# Fitting a nanobody to a celeriac lipid-transfer protein

A helical surface that mixes hydrocarbon with polar groups poses a chemical problem: a binder must cover the hydrocarbon without leaving the polar groups cut off from both water and hydrogen-bond partners. Non-specific lipid-transfer protein 2 from celeriac (Apium graveolens var. rapaceum) presents such a surface, here to a nanobody. All structures and binding effects below are computed predictions and may be mistaken.

Target sequence: ATCSAVQLSPCLAAITKNTPPSAACCNKLKEQKPCLCGYLKDPNLKNYVNSPGARKTASSCGVALKC

Starting nanobody: QVQLQESGGGLVAAGGSLRLSCAASGNNFIIIDDGWYRQAPGKERELVASIDIGGNTNYADSVKGRFTISRDNAKNTVYLAMASLKPEDTAVYYCAAEVILYSHGGHYFDFPKDYWGQGTQVTVSS

Folding the sequences together gives this model.
Amino acid sequence: ATCSAVQLSPCLAAITKNTPPSAACCNKLKEQKPCLCGYLKDPNLKNYVNSPGARKTASSCGVALKC
Amino acid sequence: QVQLQESGGGLVAAGGSLRLSCAASGNNFIIIDDGWYRQAPGKERELVASIDIGGNTNYADSVKGRFTISRDNAKNTVYLAMASLKPEDTAVYYCAAEVILYSHGGHYFDFPKDYWGQGTQVTVSS
């Protein structure tokens, strides 16, 4: 799959505003699963992907957010 | 940068309808929440309706059942369908969006920032 953090845009409300993730968000997290470790290591993205909101969002979608 | 442009305002008789549009333009941005605010003379600006990128909506109690917010993600445009308009709906209506700018091919996301349109006047005559 093509890795781009922009593809996680459907999740950005859930991540930043603590709202429930949409089906579109969860589908994108599953599609981007091979890319997530790279996003977590990127110092310019970590404020979004290594946050309490991101961990809650991933948990709600059944996706492990780890390296 | 992102610019928001409202349209669709005007004068309408009580009981009538209007549809406001707000088109967002710019490069490399993601709108995570947007909506409509209004300000009547001598009053504070108030939220009318909002919709986030996940489709969650909120409405002021005063407009529930009469106004509907929607988005066209392909056009980066948010709409407010206003029905059963009343003289107390008279105000300047502002589009506002919470936006994340990105750069470096999507490897850098800035903190969310609020952008506002110029406002469009809605006047409901009795």
């Amino acid at each position: 799959a093509t890795c781009s953090a922009v593809q996680l845009s459907p999740c950005l409300a859930a991540i930043t505003k603590n709202t429930p993730p949409s089906a579109a968000c969860c589908n994108k997290l599953k599609e981007q699963k091979p890319c997530l470790c790279g996003y977590l290591k990127d110092p310019n993205l970590k404020n979004y992907v290594n946050s309490p909101g991101a961990r809650k969002t991933a948990s709600s979608c059944g996706v492990a957010l780890k390296c | 940068q992102v610019q928001l442009q409202e349209s669709g305002g005007g004068l309408v008789a009580a009981g009538g309808s209007l549809r406001l549009s707000c088109a967002a333009s710019g490069n490399n941005f993601i709108i995570i929440d947007d909506g409509w605010y209004r300000q009547a003379p001598g009053k504070e600006r108030e939220l009318v309706a909002s919709i986030d990128i996940g489709g969650n909506t909120n409405y002021a109690d005063s407009v529930k059942g009469r106004f509907t917010i929607s988005r066209d993600n392909a056009k980066n445009t948010v709409y407010l369908a206003m029905a059963s308009l009343k003289p107390e709906d008279t105000a300047v209506y502002y589009c506002a969006a919470e936006v994340i700018l990105y750069s470096h091919g999507g490897h850098y996301f800035d903190f969310p920032k609020d952008y506002w349109g110029q406002g469009t006047q809605v006047t409901v005559s009795s």

Numbering is sequential along each chain, without an antibody numbering scheme. Initially, the nanobody's CDR1 and CDR2 loops lie along the target helix bearing Ser9, Leu12, Ala13 and Lys17, while CDR3 reaches Val6, Leu12 and the region around Tyr48. Each step mutates the template, the best design so far, and is compared with it.

## Step 1: Aspartate 110 to histidine

Changing aspartate 110 to histidine in CDR3 leaves the prediction about level. Both residues hydrogen-bond to the target's Tyr48 through their backbone, a contact that need not depend on the side chain. The template stays.

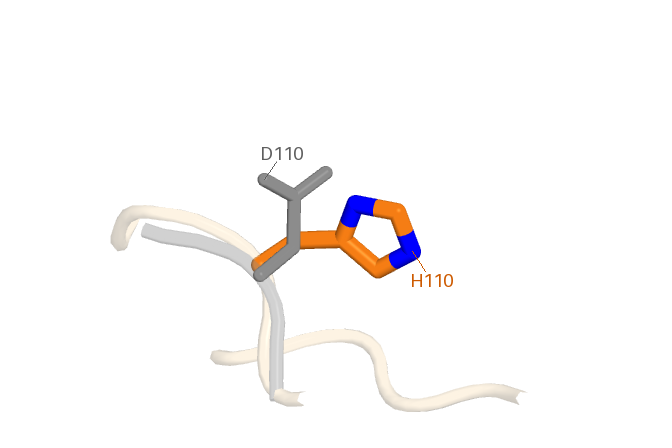
Aspartate 110 to histidine, with the old side chain gray and the new one orange; target residues, blue in the close-ups, are too distant to appear here. These views use one predicted model apiece and draw its polar contacts as dashes; the discussion ignores those that don't recur across predictions.

## Step 2: Isoleucine 53 to glutamine

With isoleucine 53 changed to glutamine, the design comes out behind in the prediction. This CDR2 isoleucine rests against the target's Ser9, Pro10 and Ala13. Glutamine still touches Ala13 and hydrogen-bonds to the backbone of Ser9 and Ala13, but loses Pro10. Elsewhere, the binder's Ile32 gains Ala13, Asp52 loses it, and His107 loses its bond to the target's Asp42. The new bonds apparently do not repay these losses.

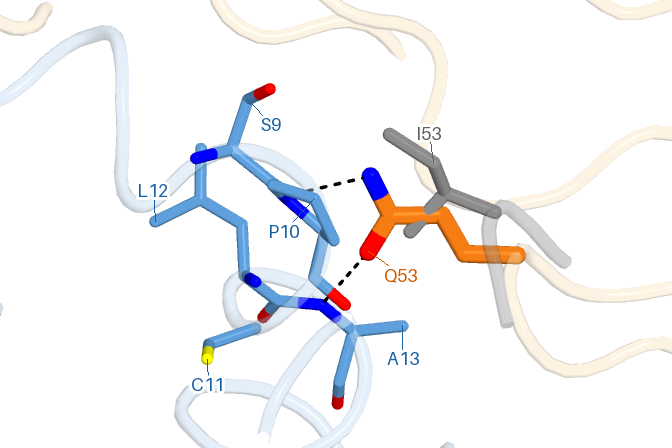
Isoleucine 53 to glutamine, beside target residues Ser9 through Ala13.

## Step 3: Isoleucine 53 to serine, proline 112 to phenylalanine

Mutating isoleucine 53 to serine and proline 112 to phenylalanine brings a large predicted loss. No reliable binding arrangement emerges. Serine removes much of the hydrocarbon facing the target's Pro10 and Ala13, while phenylalanine adds bulk where a CDR3 proline only grazed the target's Tyr48. Either could be responsible.

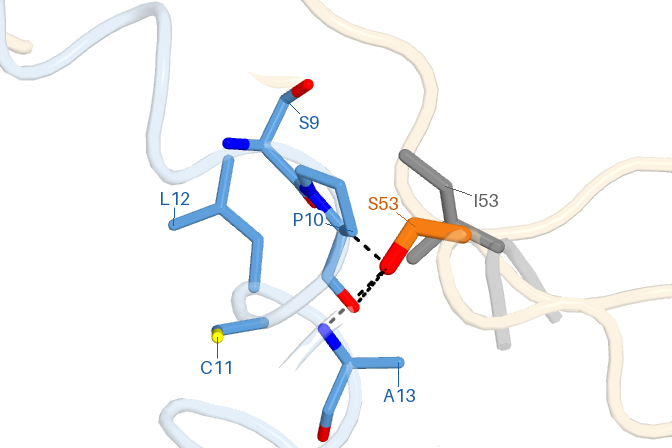
Isoleucine 53 to serine, with target residues Ser9 through Ala13.

## Step 4: Isoleucine 30 to glutamine

When isoleucine 30 becomes glutamine, the modelled interaction gets much weaker, and the nanobody cannot be placed with confidence. This CDR1 isoleucine lies against the target's Ser9 and Leu12. A flexible, polar side chain is probably a poor replacement beside leucine, which offers an amide no hydrogen-bond partner.

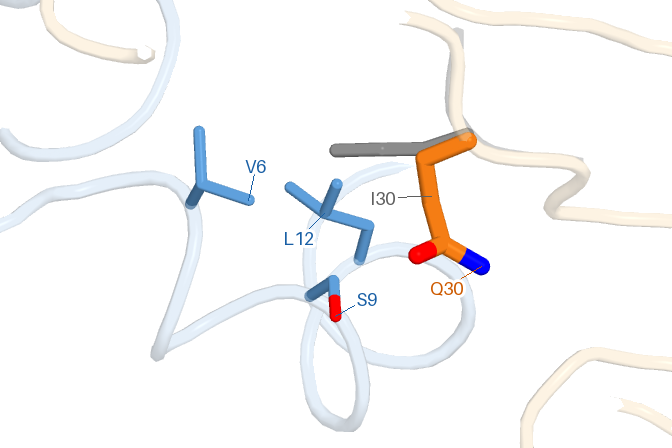
Isoleucine 30 to glutamine, laid onto the template's pose near target Val6, Ser9 and Leu12.

## Step 5: Phenylalanine 109 to leucine

Changing phenylalanine 109 to leucine gives a predicted gain. In CDR3, phenylalanine meets a largely hydrophobic cluster of target residues: Ala5, Val6, Leu12, Leu45 and Tyr48. Leucine keeps all but Val6 and adds a hydrogen bond from its backbone to Asn44.

The binder's Ile30 now covers Val6, Asp52 hydrogen-bonds to Thr19, and Gly106 forms a backbone-to-backbone bond with Ala5, although His107 releases Asp42. The smaller side chain may let the loops settle more closely. This design becomes the template.

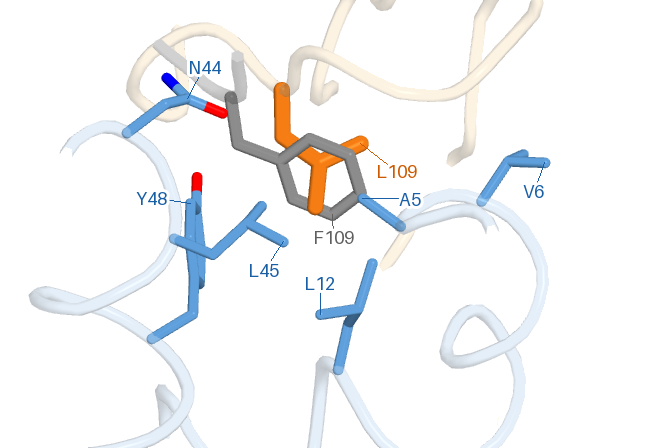
Phenylalanine 109 to leucine, among target Ala5, Val6, Leu12, Asn44, Leu45 and Tyr48.

## Step 6: Aspartate 52 to tyrosine

The mutation of aspartate 52 to tyrosine falls behind in the prediction. In CDR2, aspartate touches the target's Ala13 and hydrogen-bonds to Thr19. Tyrosine gives up both interactions and leans against Lys17 and Thr19 instead. The ring may be too bulky for the place the short side chain occupied.

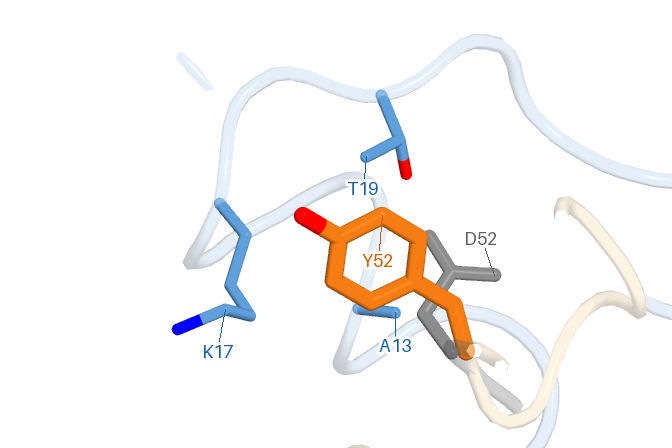
Aspartate 52 to tyrosine, near target Ala13, Lys17 and Thr19.

## Step 7: Glycine 106 to threonine

Replacing glycine 106 with threonine weakens the modelled interaction. The CDR3 glycine makes backbone-to-backbone hydrogen bonds with the target's Ala5 and Val6, whereas threonine holds no persistent contact. Lacking a side chain, glycine can approach closely and adopt unusual backbone angles, which this pairing probably needs.

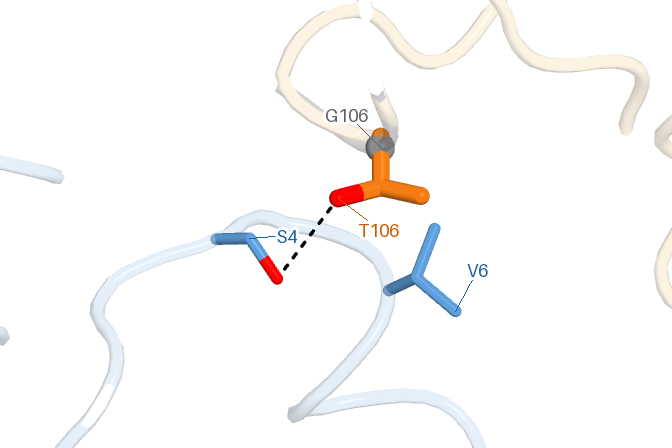
Glycine 106 to threonine, beside target Ser4 and Val6.

## Step 8: Glycine 54 to asparagine

A large predicted loss follows the change of glycine 54 to asparagine. The CDR2 glycine only brushes the target's Ser22. Asparagine makes fuller contact there, and the binder's Gly105 gains a backbone hydrogen bond to Ser4. However, Asp52 loses Ala13 and Thr19, and Gly106 loses its bond to Val6. The added side chain seems to shift the fit across both loops.

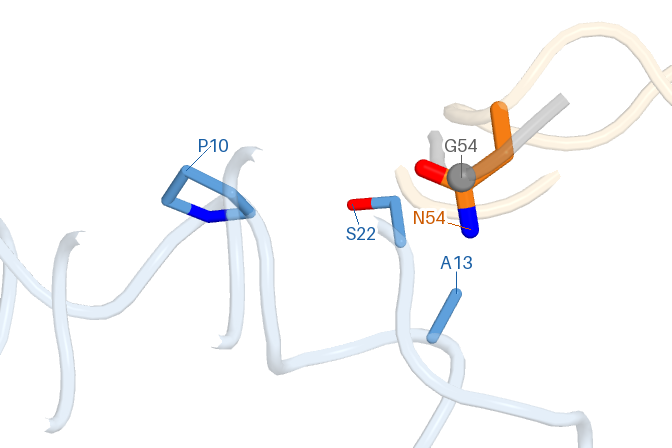
Glycine 54 to asparagine, with target Pro10, Ala13 and Ser22.

## Step 9: Isoleucine 100 to leucine, phenylalanine 111 to tyrosine

Together, isoleucine 100 to leucine and phenylalanine 111 to tyrosine come out far behind in the prediction. The complex has no dependable structure. In the template's CDR3, Ile100 bridges the target's Leu12 and Tyr48, while Phe111 skims Asn47 and Tyr48. Moving a methyl branch and adding a hydroxyl both look conservative, and their effects cannot be separated here.

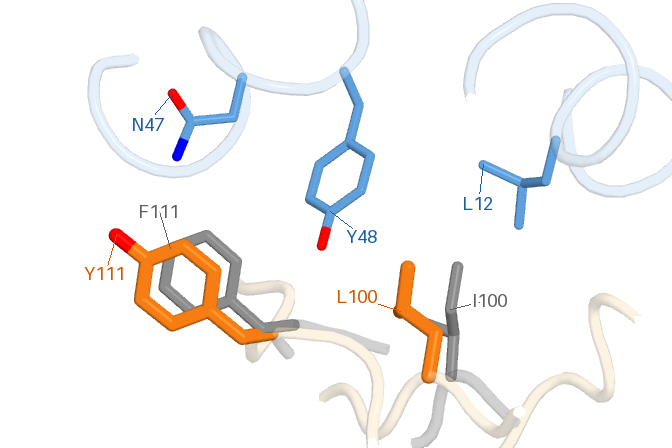
Isoleucine 100 to leucine and phenylalanine 111 to tyrosine, near target Leu12, Asn47 and Tyr48.

## Step 10: Leucine 109 to isoleucine

Changing leucine 109 to isoleucine makes the modelled interaction much weaker. No convincing placement remains. Leucine fits among the target's Ala5, Leu12, Leu45 and Tyr48, as phenylalanine did. Both branch farther from the backbone than isoleucine, so shape probably matters here as well as hydrophobicity.

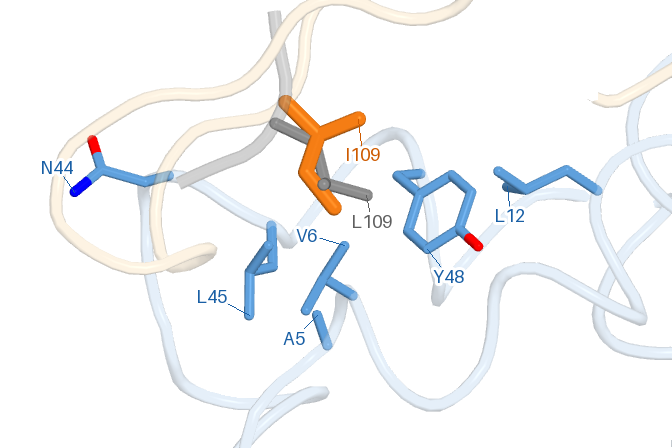
Leucine 109 to isoleucine, amid target Ala5, Val6, Leu12, Asn44, Leu45 and Tyr48.

## Step 11: Aspartate 110 to histidine

On the Leu109 template, aspartate 110 to histidine comes out ahead in the prediction. The backbone bond to the target's Tyr48 persists, and the binder's His107 loses a hydrogen bond to the backbone of the target's Cys3. These contacts do not explain the gain. The same mutation was neutral in step 1, so its value appears to depend on context. His110 joins the template.

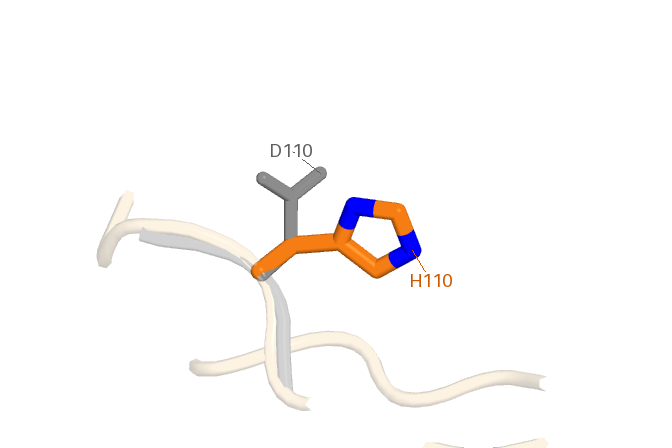
Aspartate 110 to histidine, with no target residue near enough to draw.

## Step 12: Isoleucine 30 to threonine, tyrosine 102 to tryptophan

Pairing isoleucine 30 to threonine with tyrosine 102 to tryptophan produces a large predicted loss. The nanobody's position becomes uncertain. Threonine offers less hydrocarbon to the target's Ser9 and Leu12, and tryptophan enlarges the CDR3 ring that rested on Val6. The result echoes step 4, but position 30 cannot be blamed alone.

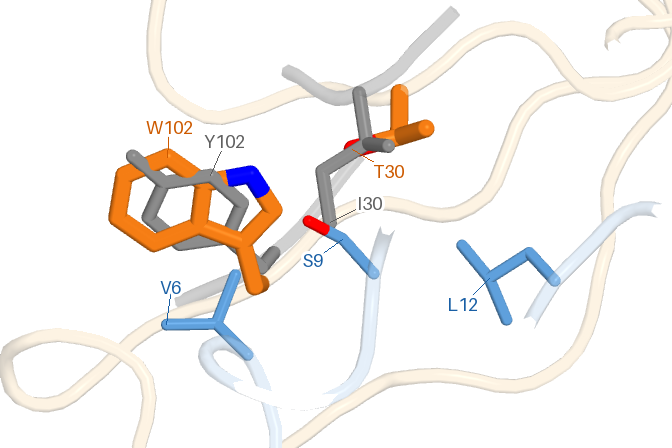
Isoleucine 30 to threonine and tyrosine 102 to tryptophan, by target Val6, Ser9 and Leu12.

## Step 13: Phenylalanine 111 to proline, proline 112 to isoleucine

With phenylalanine 111 changed to proline and proline 112 to isoleucine, the modelled interaction gets stronger. Both original CDR3 residues were marginal to the interface. Pro111 likewise only grazes the target's Tyr48, but Ile112 reaches Thr16, whose methyl group suits a nonpolar neighbor. The new contact may help, as may the relocated proline's restraint on the loop. Both mutations enter the template.

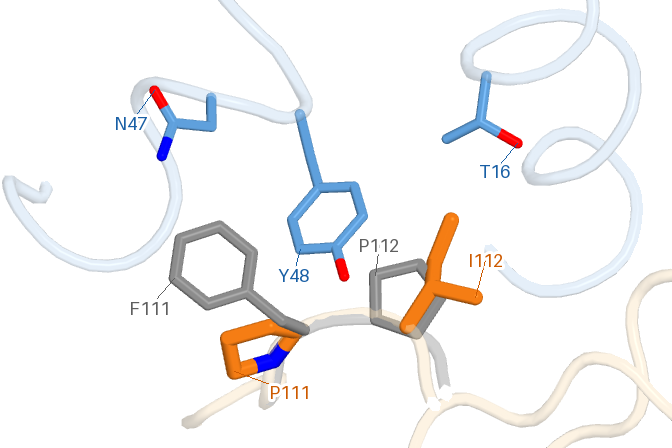
Phenylalanine 111 to proline and proline 112 to isoleucine, with target Thr16, Asn47 and Tyr48.

## Step 14: Leucine 109 to phenylalanine, proline 111 to glutamate

Combining leucine 109 to phenylalanine with proline 111 to glutamate puts the design far behind in the prediction. Phenylalanine regains the target's Val6, and glutamate stays at the fringe of Tyr48. Meanwhile, the binder's Gly106 loses its backbone bonds to Ala5 and Val6, and His107 loses contact with Ser4. The ring may displace this part of CDR3, consistent with step 5, though removing proline could also contribute.

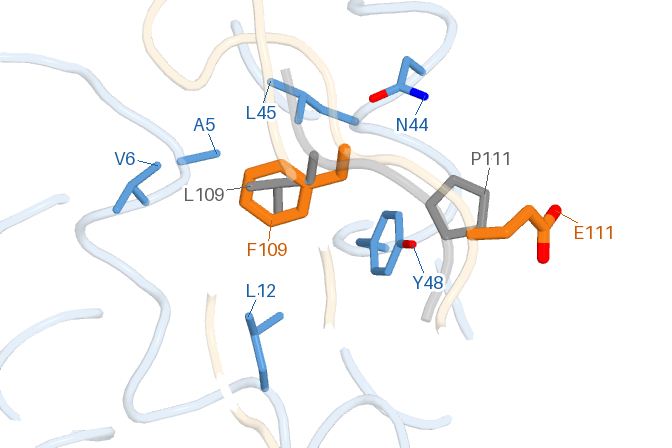
Leucine 109 to phenylalanine and proline 111 to glutamate, near target Ala5, Val6, Leu12, Asn44, Leu45 and Tyr48.

## Step 15: Asparagine 56 to tyrosine, tyrosine 108 to methionine

Changing asparagine 56 to tyrosine and tyrosine 108 to methionine yields a predicted loss. In CDR2, the new tyrosine lies against the target's Thr19 and Pro20, which asparagine only approached. In CDR3, methionine retains the contact with Asn44. The contacts leave the loss unexplained.

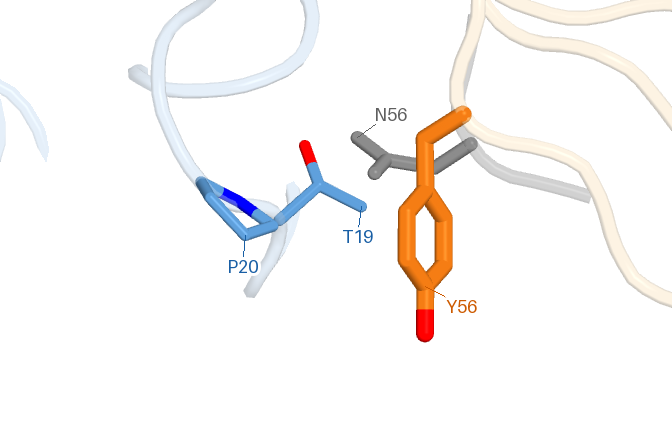
Asparagine 56 to tyrosine, beside target Thr19 and Pro20.

## Step 16: Aspartate 52 to valine, isoleucine 53 to glutamine

Mutating aspartate 52 to valine and isoleucine 53 to glutamine makes little difference to the prediction. Valine makes only faint contact with the target's Ala13 and Thr19, losing the hydrogen bond. Glutamine bonds to the Ser9 backbone and, unlike in step 2, retains Pro10 alongside Ala13. The binder's Ile32 gains Ala13 and Lys17, and Asp33 forms a salt bridge with Lys17. Gains and losses plausibly cancel, and the template stays.

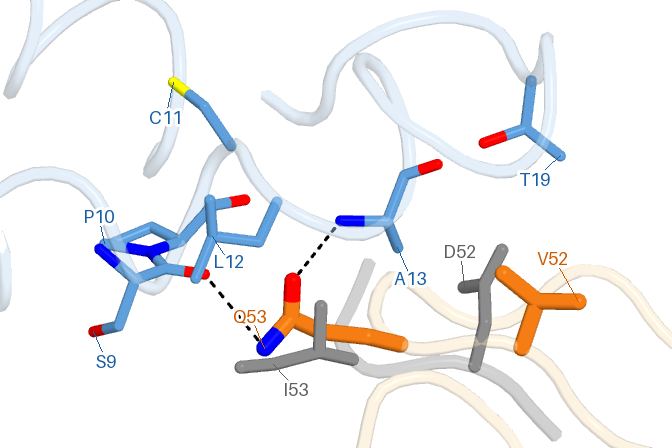
Aspartate 52 to valine and isoleucine 53 to glutamine, with target Ser9 through Ala13 and Thr19.

## Step 17: Isoleucine 30 to tyrosine, aspartate 52 to tyrosine

Changing isoleucine 30 to tyrosine and aspartate 52 to tyrosine leaves the modelled interaction much weaker. No trustworthy complex results. Large rings replace the isoleucine covering the target's Val6, Ser9 and Leu12 and the aspartate bonded to Thr19. Tyr52 alone was unfavorable in step 6, and crowding at position 30 may add to that.

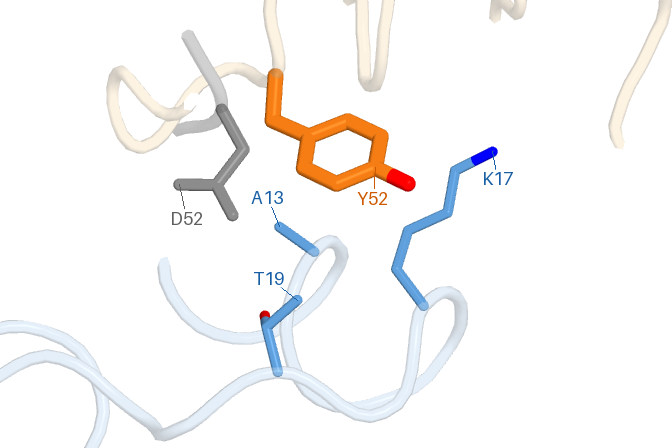
Aspartate 52 to tyrosine, facing target Ala13, Lys17 and Thr19.

## The resulting design

The best design is the template from step 13, carrying Leu109, His110, Pro111 and Ile112, all in CDR3. It comes out far ahead of the starting nanobody in the prediction, with a confidently modelled interface.

Final nanobody: QVQLQESGGGLVAAGGSLRLSCAASGNNFIIIDDGWYRQAPGKERELVASIDIGGNTNYADSVKGRFTISRDNAKNTVYLAMASLKPEDTAVYYCAAEVILYSHGGHYLHPIKDYWGQGTQVTVSS

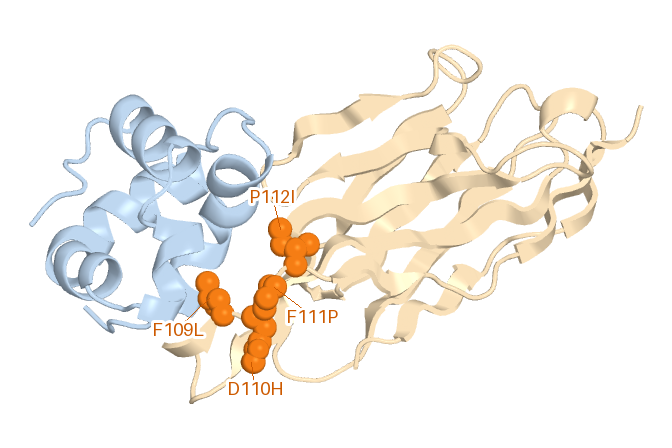
The final complex, with the target pale blue, the nanobody pale orange and the mutated side chains as orange spheres.

## What this target asks of a binder

The predictions favor closely fitted aliphatic side chains around the target's Leu12. The binder's Leu109 sits among Ala5, Leu12, Leu45 and Tyr48, supported by Ile30, Ile32 and Ile100. Ile53 covers Pro10 and Ala13, and the Pro111–Ile112 pair extends contact to Thr16. Tyr102 and Tyr108 flank this core at Val6 and Asn44.

Polar contacts complete the modelled fit. The binder's Glu98 supplies a negative charge to Lys17, and Asp52 bonds to Thr19, although that bond can be traded away when position 53 also changes. Gly106 bonds through its backbone to Ala5 and Val6, and His110 does so to Tyr48.

The predictions argue against replacing glycine at binder positions 54 and 106, a polar residue at 30, a bulky ring at 52, and isoleucine or phenylalanine at 109. They favor an added contact only when the surrounding fit survives.